The target was a HicB-like antitoxin domain protein from Bacteroidota. Its site combined a strand surface, both greasy and polar, with a neighbouring helix bearing aromatic side chains.

Target sequence: MTITAIIEQGEDGWLVGQLKEFPAVIDQGKTVEELKQNLLAGLQFYLEVQADLTTQEYAGRTYTQESLVA

Starting binder, a helical miniprotein of 92 residues: RRRPYRLVEWLARRFGLSPEAYERVFALHALFTDPEGLDEETLEEIIENLESLLAGLDAGDFDLSPEDERTFREIVRVLLAKAQRALRAARQ

Modelled complex:
């Protein structure tokens, strides 16, 4: 799976980025490298939030969990 | 303050925010720059603003397409979770 950053140059030289595959992940940086690092950290946090929301939908229900390794 | 405005400005432009809505989003800029340095009082205010944004989205206050509304809501939910986590850490 490829994760793609869409990057725009703002005024004053700052870059703003959004992940194409995860549109809610946005961040900024002064260099492309800094922005990519910020976006990757943001993606990890976004996935944590989504995982918590999914688990909350199972509140009060009986279920099991199994980890998948890619 | 000089550095964080780019994401807030991006949000305002991307979603066509009114001046009133822009002010609500502007209050969130600190989460984009230094969330670890925020004190409990500031985090509580930010959380109130984020909850107000979600309520406004539920009420249809932003006149967004369904796709834009979904994206904006997800952004706000992630920021709320970040602020809540930071607040719990500050209280320990």

The binder's first helix laid Leu7, Trp10 and Leu11 on the target's strands around Ile26, while its fourth helix covered target Phe45, Tyr46 and Val49. All structures and outcomes here were computed, not measured. Every edit was made to the binder, starting from the best design so far, called the baseline.

## Variant 1: positions 7 and 85

Changing leucine 7 to serine and arginine 85 to lysine reduced predicted binding. Serine hydrogen-bonded to target Gln28 but gave up leucine's packing on Ile26, Asp27 and Gln28. Lysine lost the salt bridge to target Glu48 and only grazed Phe45. Either loss could have mattered.

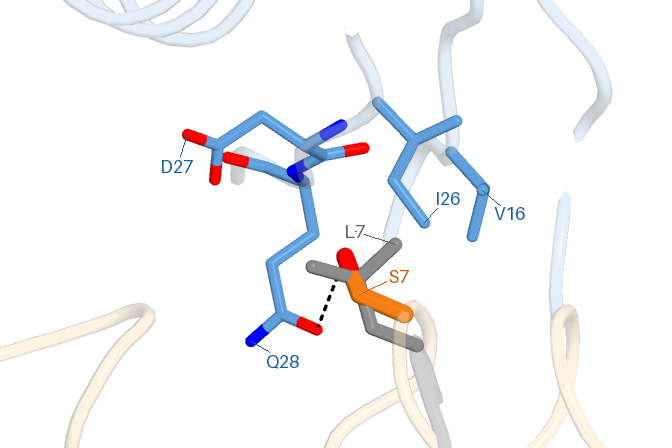
Leucine 7 to serine beside target Ile26, Asp27 and Gln28, with the old side chain gray, the new one orange and target residues blue. In every panel, a dashed line is a polar contact in that particular model; a bond that most other predictions lack is treated as absent in the text.

## Variant 2: positions 3, 33 and 74

Arginine 3 to leucine, threonine 33 to tyrosine and glutamate 74 to isoleucine came out far behind in the prediction. No reliable pose emerged to explain why, though isoleucine could not have made glutamate's hydrogen bond to target Tyr46.

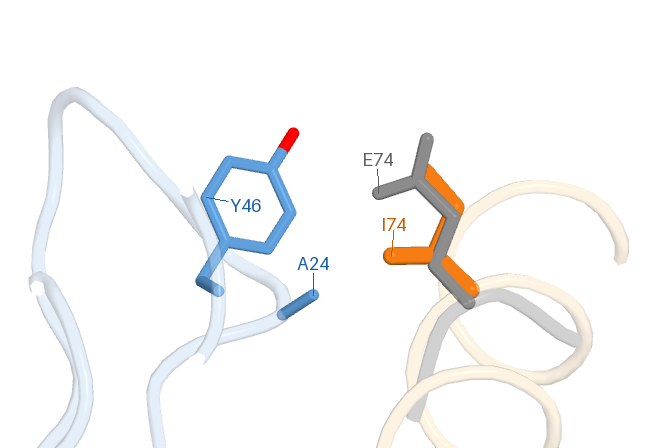
Glutamate 74 to isoleucine, with target Ala24 and Tyr46.

## Variant 3: positions 7, 74 and 85

With leucine 7 to phenylalanine, glutamate 74 to tyrosine and arginine 85 to methionine, predicted affinity was much lower. The binder's placement was again uncertain. Its old contacts with target Ile26, Tyr46 and Glu48 had all been put at risk together.

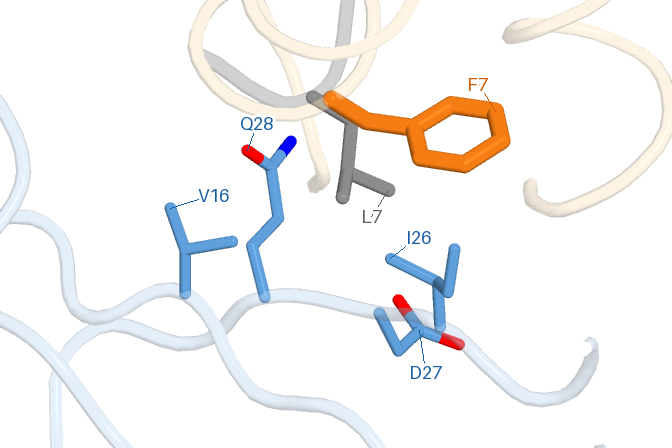
Leucine 7 to phenylalanine, with target Val16, Ile26 and Gln28.

## Variant 4: positions 6 and 77

Arginine 6 to glutamate and glutamine in place of arginine 77 improved predicted binding. Glu6 gave up a salt bridge with target Asp12 but packed against Gly10, Glu11, Trp14 and Val16, hydrogen-bonding to Glu11's backbone despite their like charges. Gln77 reached target Leu53, where arginine had made no lasting contact. The broader packing may have helped, and this became the baseline.

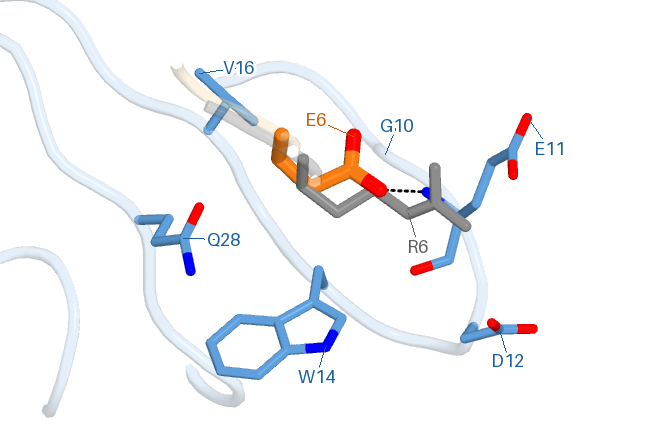
Arginine 6 to glutamate, with target Glu11, Asp12 and Trp14.

## Variant 5: positions 7 and 81

Predicted affinity was lower after leucine 7 to tyrosine and alanine 81 to glutamate. Tyrosine still packed on target Ile26, but the binder's Leu11 no longer did. Glu81 kept alanine's contacts while bringing a negative charge near target Asp52, a plausible source of repulsion.

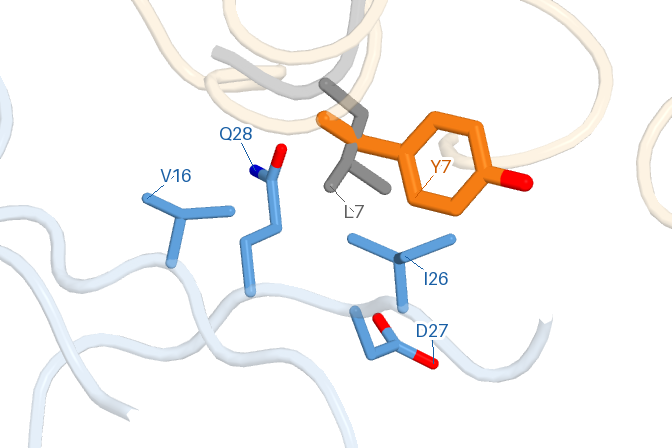
Leucine 7 to tyrosine, with target Ile26, Asp27 and Gln28.

## Variant 6: positions 3 and 7

Arginine 3 to aspartate with leucine 7 to isoleucine sharply reduced predicted binding. The binder shifted pose, moving position 7 from the target's strands to Phe45. Asp3 lost arginine's faint contact with target Glu11, Asp12 and Trp14, an acidic neighbourhood that may have repelled it.

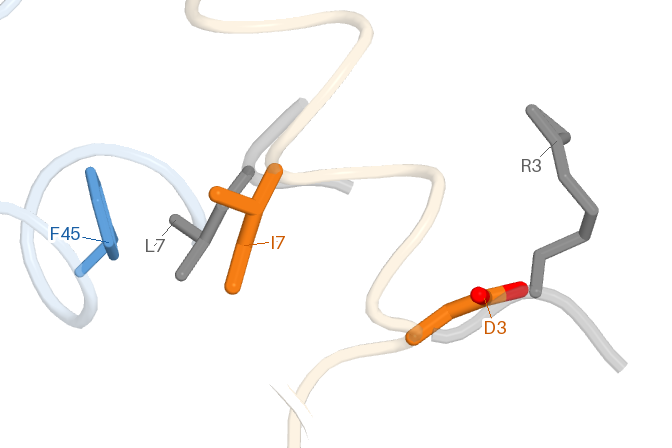
Leucine 7 to isoleucine and arginine 3 to aspartate, with target Phe45 and the old binder laid onto the new pose.

## Variant 7: positions 2, 74 and 82

The combination of arginine 2 to methionine, glutamate 74 to glutamine and lysine 82 to phenylalanine came out behind in the prediction. Met2 gained packing on target Trp14, Gln74 kept the hydrogen bond to Tyr46, and Phe82 stayed on Phe45. The contacts did not explain the decline.

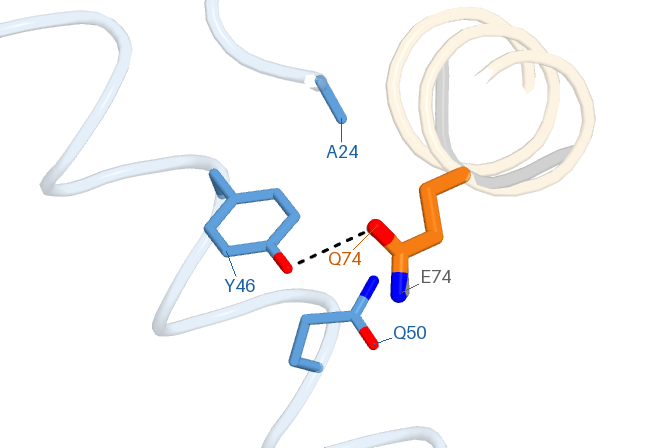
Glutamate 74 to glutamine, with target Ala24, Tyr46 and Gln50.

## Variant 8: positions 4 and 77

Proline 4 to tyrosine and glutamine 77 to isoleucine left predicted binding essentially unchanged. Tyr4 settled against target Trp14, while Ile77 only brushed Val49 and Leu53. A gain and a loss may have cancelled, and the baseline stayed.

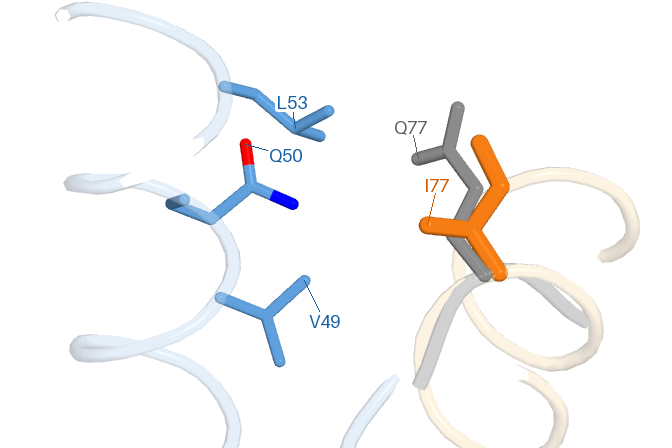
Glutamine 77 to isoleucine, with target Val49, Gln50 and Leu53.

## Variant 9: positions 5, 7 and 81

Tyrosine 5 to phenylalanine, leucine 7 to lysine and alanine 81 to leucine gave much lower predicted affinity. Yet Lys7 kept leucine's packing and added a salt bridge to target Asp27, Leu81 retained alanine's partners, and Phe5 grazed Gln28. Burying a charge beside target Ile26 may have cost more than the bridge returned.

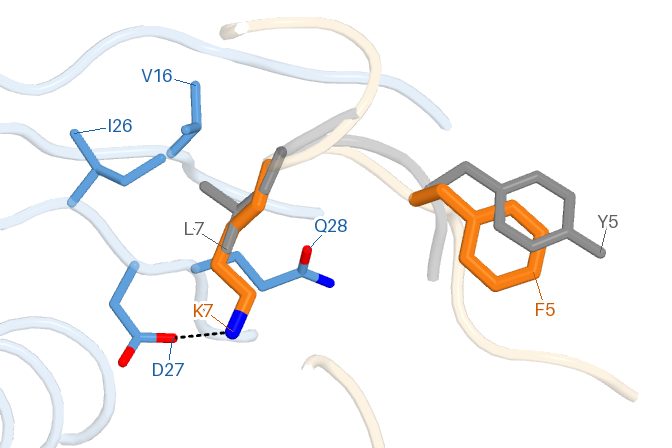
Leucine 7 to lysine and tyrosine 5 to phenylalanine, with target Ile26, Asp27 and Gln28.

## Variant 10: positions 10, 74 and 77

Predicted binding was greatly reduced by tryptophan 10 to asparagine, glutamate 74 to isoleucine and glutamine 77 to leucine. Tryptophan's broad ring had covered target Val16, Gln18 and Ile26, whereas asparagine scarcely reached the strands. Ile74 lost the hydrogen bond to target Tyr46. New contacts, including Leu77 on target Val49, apparently could not compensate.

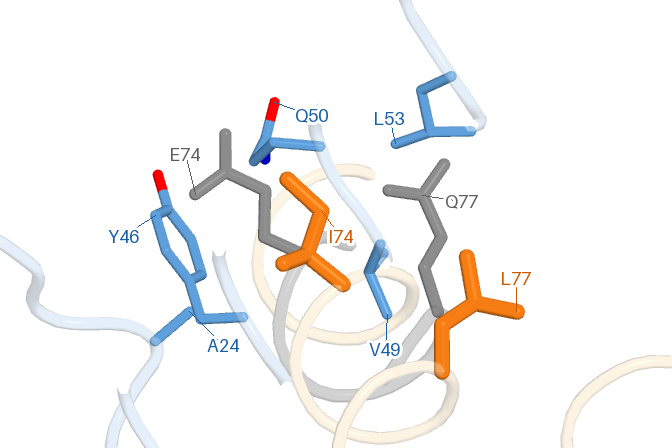
Glutamate 74 to isoleucine and glutamine 77 to leucine, with target Tyr46, Val49 and Leu53.

## Variant 11: positions 6, 74 and 75

Glutamate 6 to aspartate, glutamate 74 to phenylalanine and isoleucine 75 to arginine fell far behind in the prediction. Without a dependable pose the cause was unclear, but isoleucine had rested on target Ala24 and Ile26, a nonpolar spot probably ill suited to arginine.

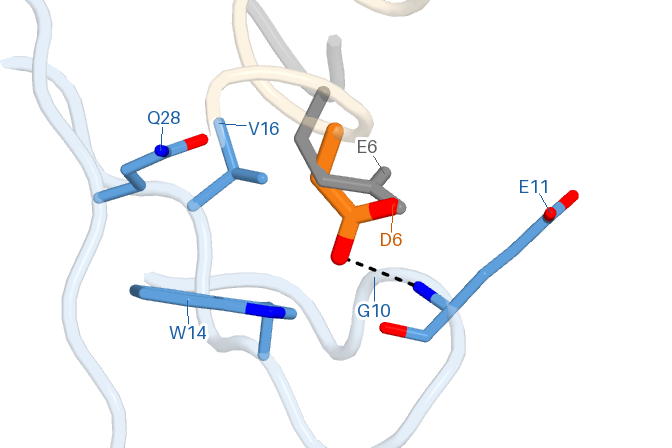
Glutamate 6 to aspartate, with target Glu11, Trp14 and Val16.

## Variant 12: positions 5 and 77

Tyrosine 5 to glutamine plus glutamine 77 to alanine lowered predicted affinity. Position 5 made no stable contact either way. Alanine fell short of target Leu53, and the binder's Val78 lost target Val49, suggesting looser packing between the helices.

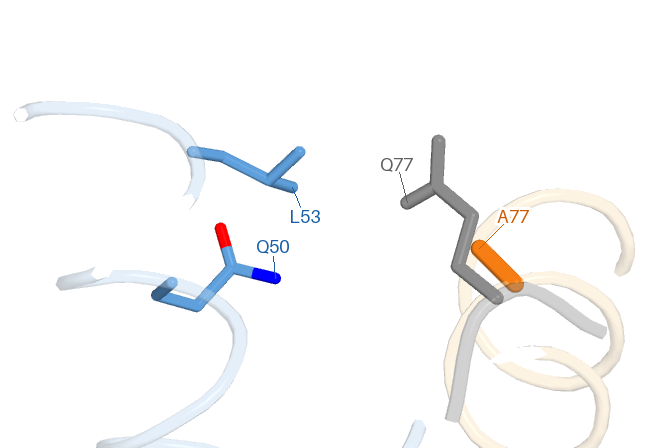
Glutamine 77 to alanine, with target Gln50 and Leu53.

## Variant 13: positions 6, 7 and 82

After glutamate 6 to arginine, leucine 7 to phenylalanine and lysine 82 to leucine, predicted binding was reduced. Arg6 formed a salt bridge with target Glu11 but left Trp14 and Val16, while Leu82 remained on Phe45. Phe7 packed only on target Ile26, which the binder's Leu11 lost, as it had with tyrosine at 7. A ring may have crowded this spot.

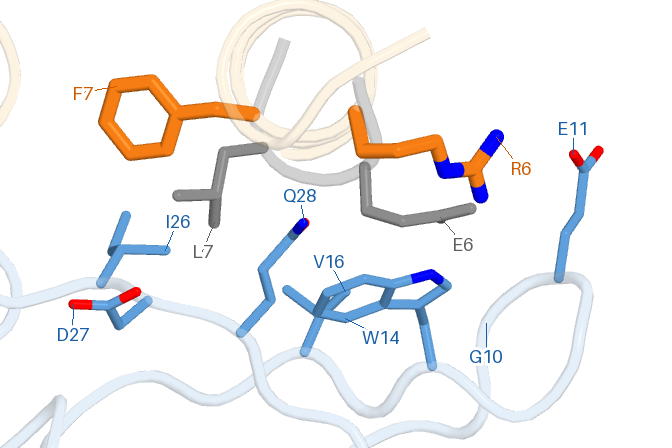
Glutamate 6 to arginine and leucine 7 to phenylalanine, with target Glu11, Trp14 and Ile26.

## Variant 14: positions 7, 74 and 82

Leucine 7 to methionine, glutamate 74 to valine and lysine 82 to leucine made predicted affinity far lower. Methionine kept leucine's contacts and added target Val16, and Leu82 still met Phe45. Val74 packed on target Ala24 and Tyr46 but could not form glutamate's hydrogen bond, the clearest visible loss.

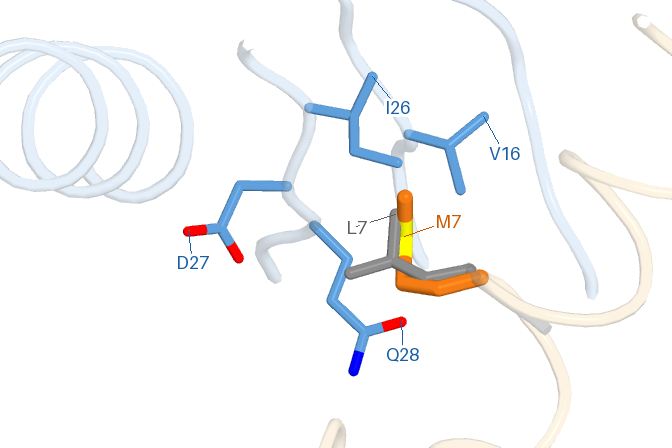
Leucine 7 to methionine, with target Val16, Ile26 and Gln28.

## Variant 15: positions 74 and 77

Glutamate 74 to aspartate with glutamine 77 to methionine finished behind the baseline in the prediction. Aspartate kept the charge but seemed too short to hydrogen-bond with target Tyr46. Met77 lost target Leu53, and the binder's Val78 again slipped off Val49.

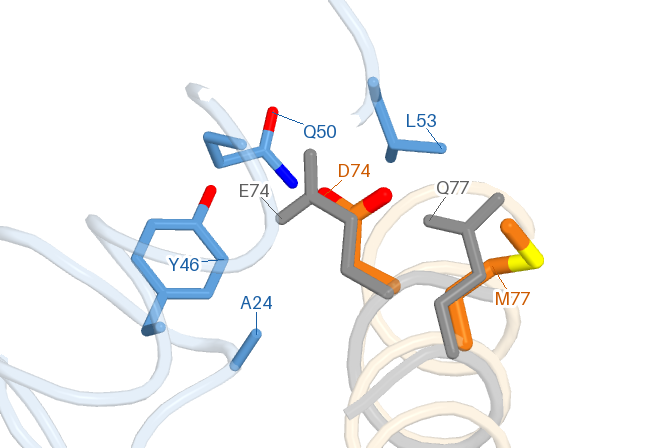
Glutamate 74 to aspartate and glutamine 77 to methionine, with target Tyr46 and Leu53.

## Variant 16: positions 10 and 82

Tryptophan 10 to asparagine and lysine 82 to isoleucine left predicted binding much reduced. No trustworthy pose was found. As in variant 10, stripping the ring from target Val16, Gln18 and Ile26 was a likely contributor.

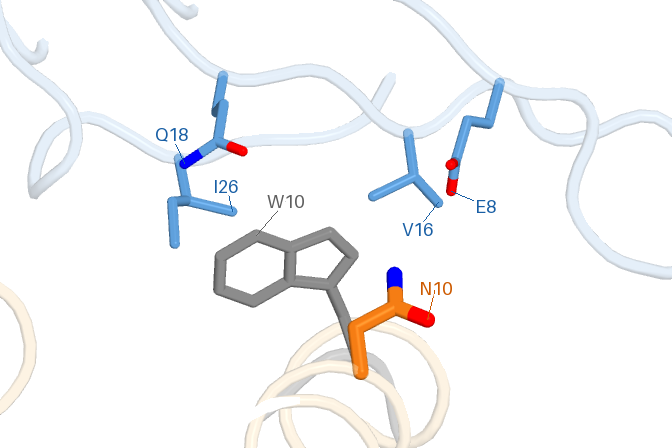
Tryptophan 10 to asparagine, with target Val16, Gln18 and Ile26.

## Variant 17: positions 5, 6 and 7

Tyrosine 5 to asparagine, glutamate 6 to arginine and leucine 7 to methionine raised predicted affinity. Arg6 restored the salt bridge to target Asp12, packed on Trp14 and Val16, and hydrogen-bonded to Gln28. Met7 again added target Val16, the binder's Phe32 gained a backbone hydrogen bond to Gln28, and Asn5 made no persistent contact. This became the baseline. Arg6 and Met7 had each appeared in losing variants, so their value may depend on the accompanying edits.

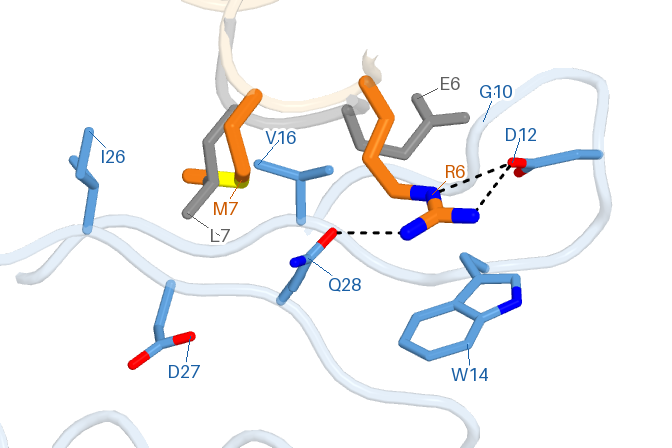
Glutamate 6 to arginine and leucine 7 to methionine, with target Asp12, Trp14, Val16 and Gln28.

## What the predictions favored

Variant 17 was the best design, far ahead of the start in the prediction and with a confidently modelled interface. It carried Asn5, Met7 and Gln77, with position 6 back at its original arginine.

Final sequence: RRRPNRMVEWLARRFGLSPEAYERVFALHALFTDPEGLDEETLEEIIENLESLLAGLDAGDFDLSPEDERTFREIVQVLLAKAQRALRAARQ

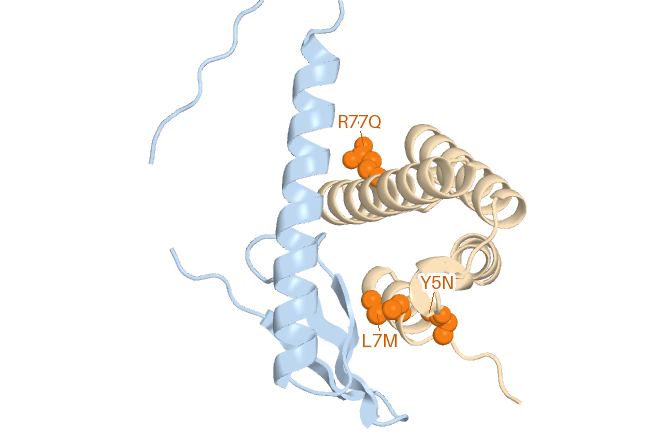
The whole final complex, with the target pale blue, the binder pale orange and side chains differing from the start as orange spheres.

No edit was tested alone, so these preferences were inferences. On the target's strands, the predictions favored a large aromatic at binder position 10, flexible nonpolar methionine or leucine at 7, and leucine at 11, all converging on target Ile26. Position 6 suited a long polar side chain, arginine or glutamate, lying across target Trp14 and Val16.

Toward the target's helix, they favored binder Glu74 hydrogen-bonding to Tyr46, Gln77 reaching Leu53, and Arg85 pairing with Glu48. Nonpolar Ile75, Val78 and Ala81, together with Lys82, completed the cover from target Ala24 to Phae45's helix.

The changes to avoid were those seen only in variants with lower predicted affinity: shrinking binder Trp10, replacing Glu74 or Arg85, putting a ring or charge at 7, enlarging Ala81, or making Lys82 hydrophobic.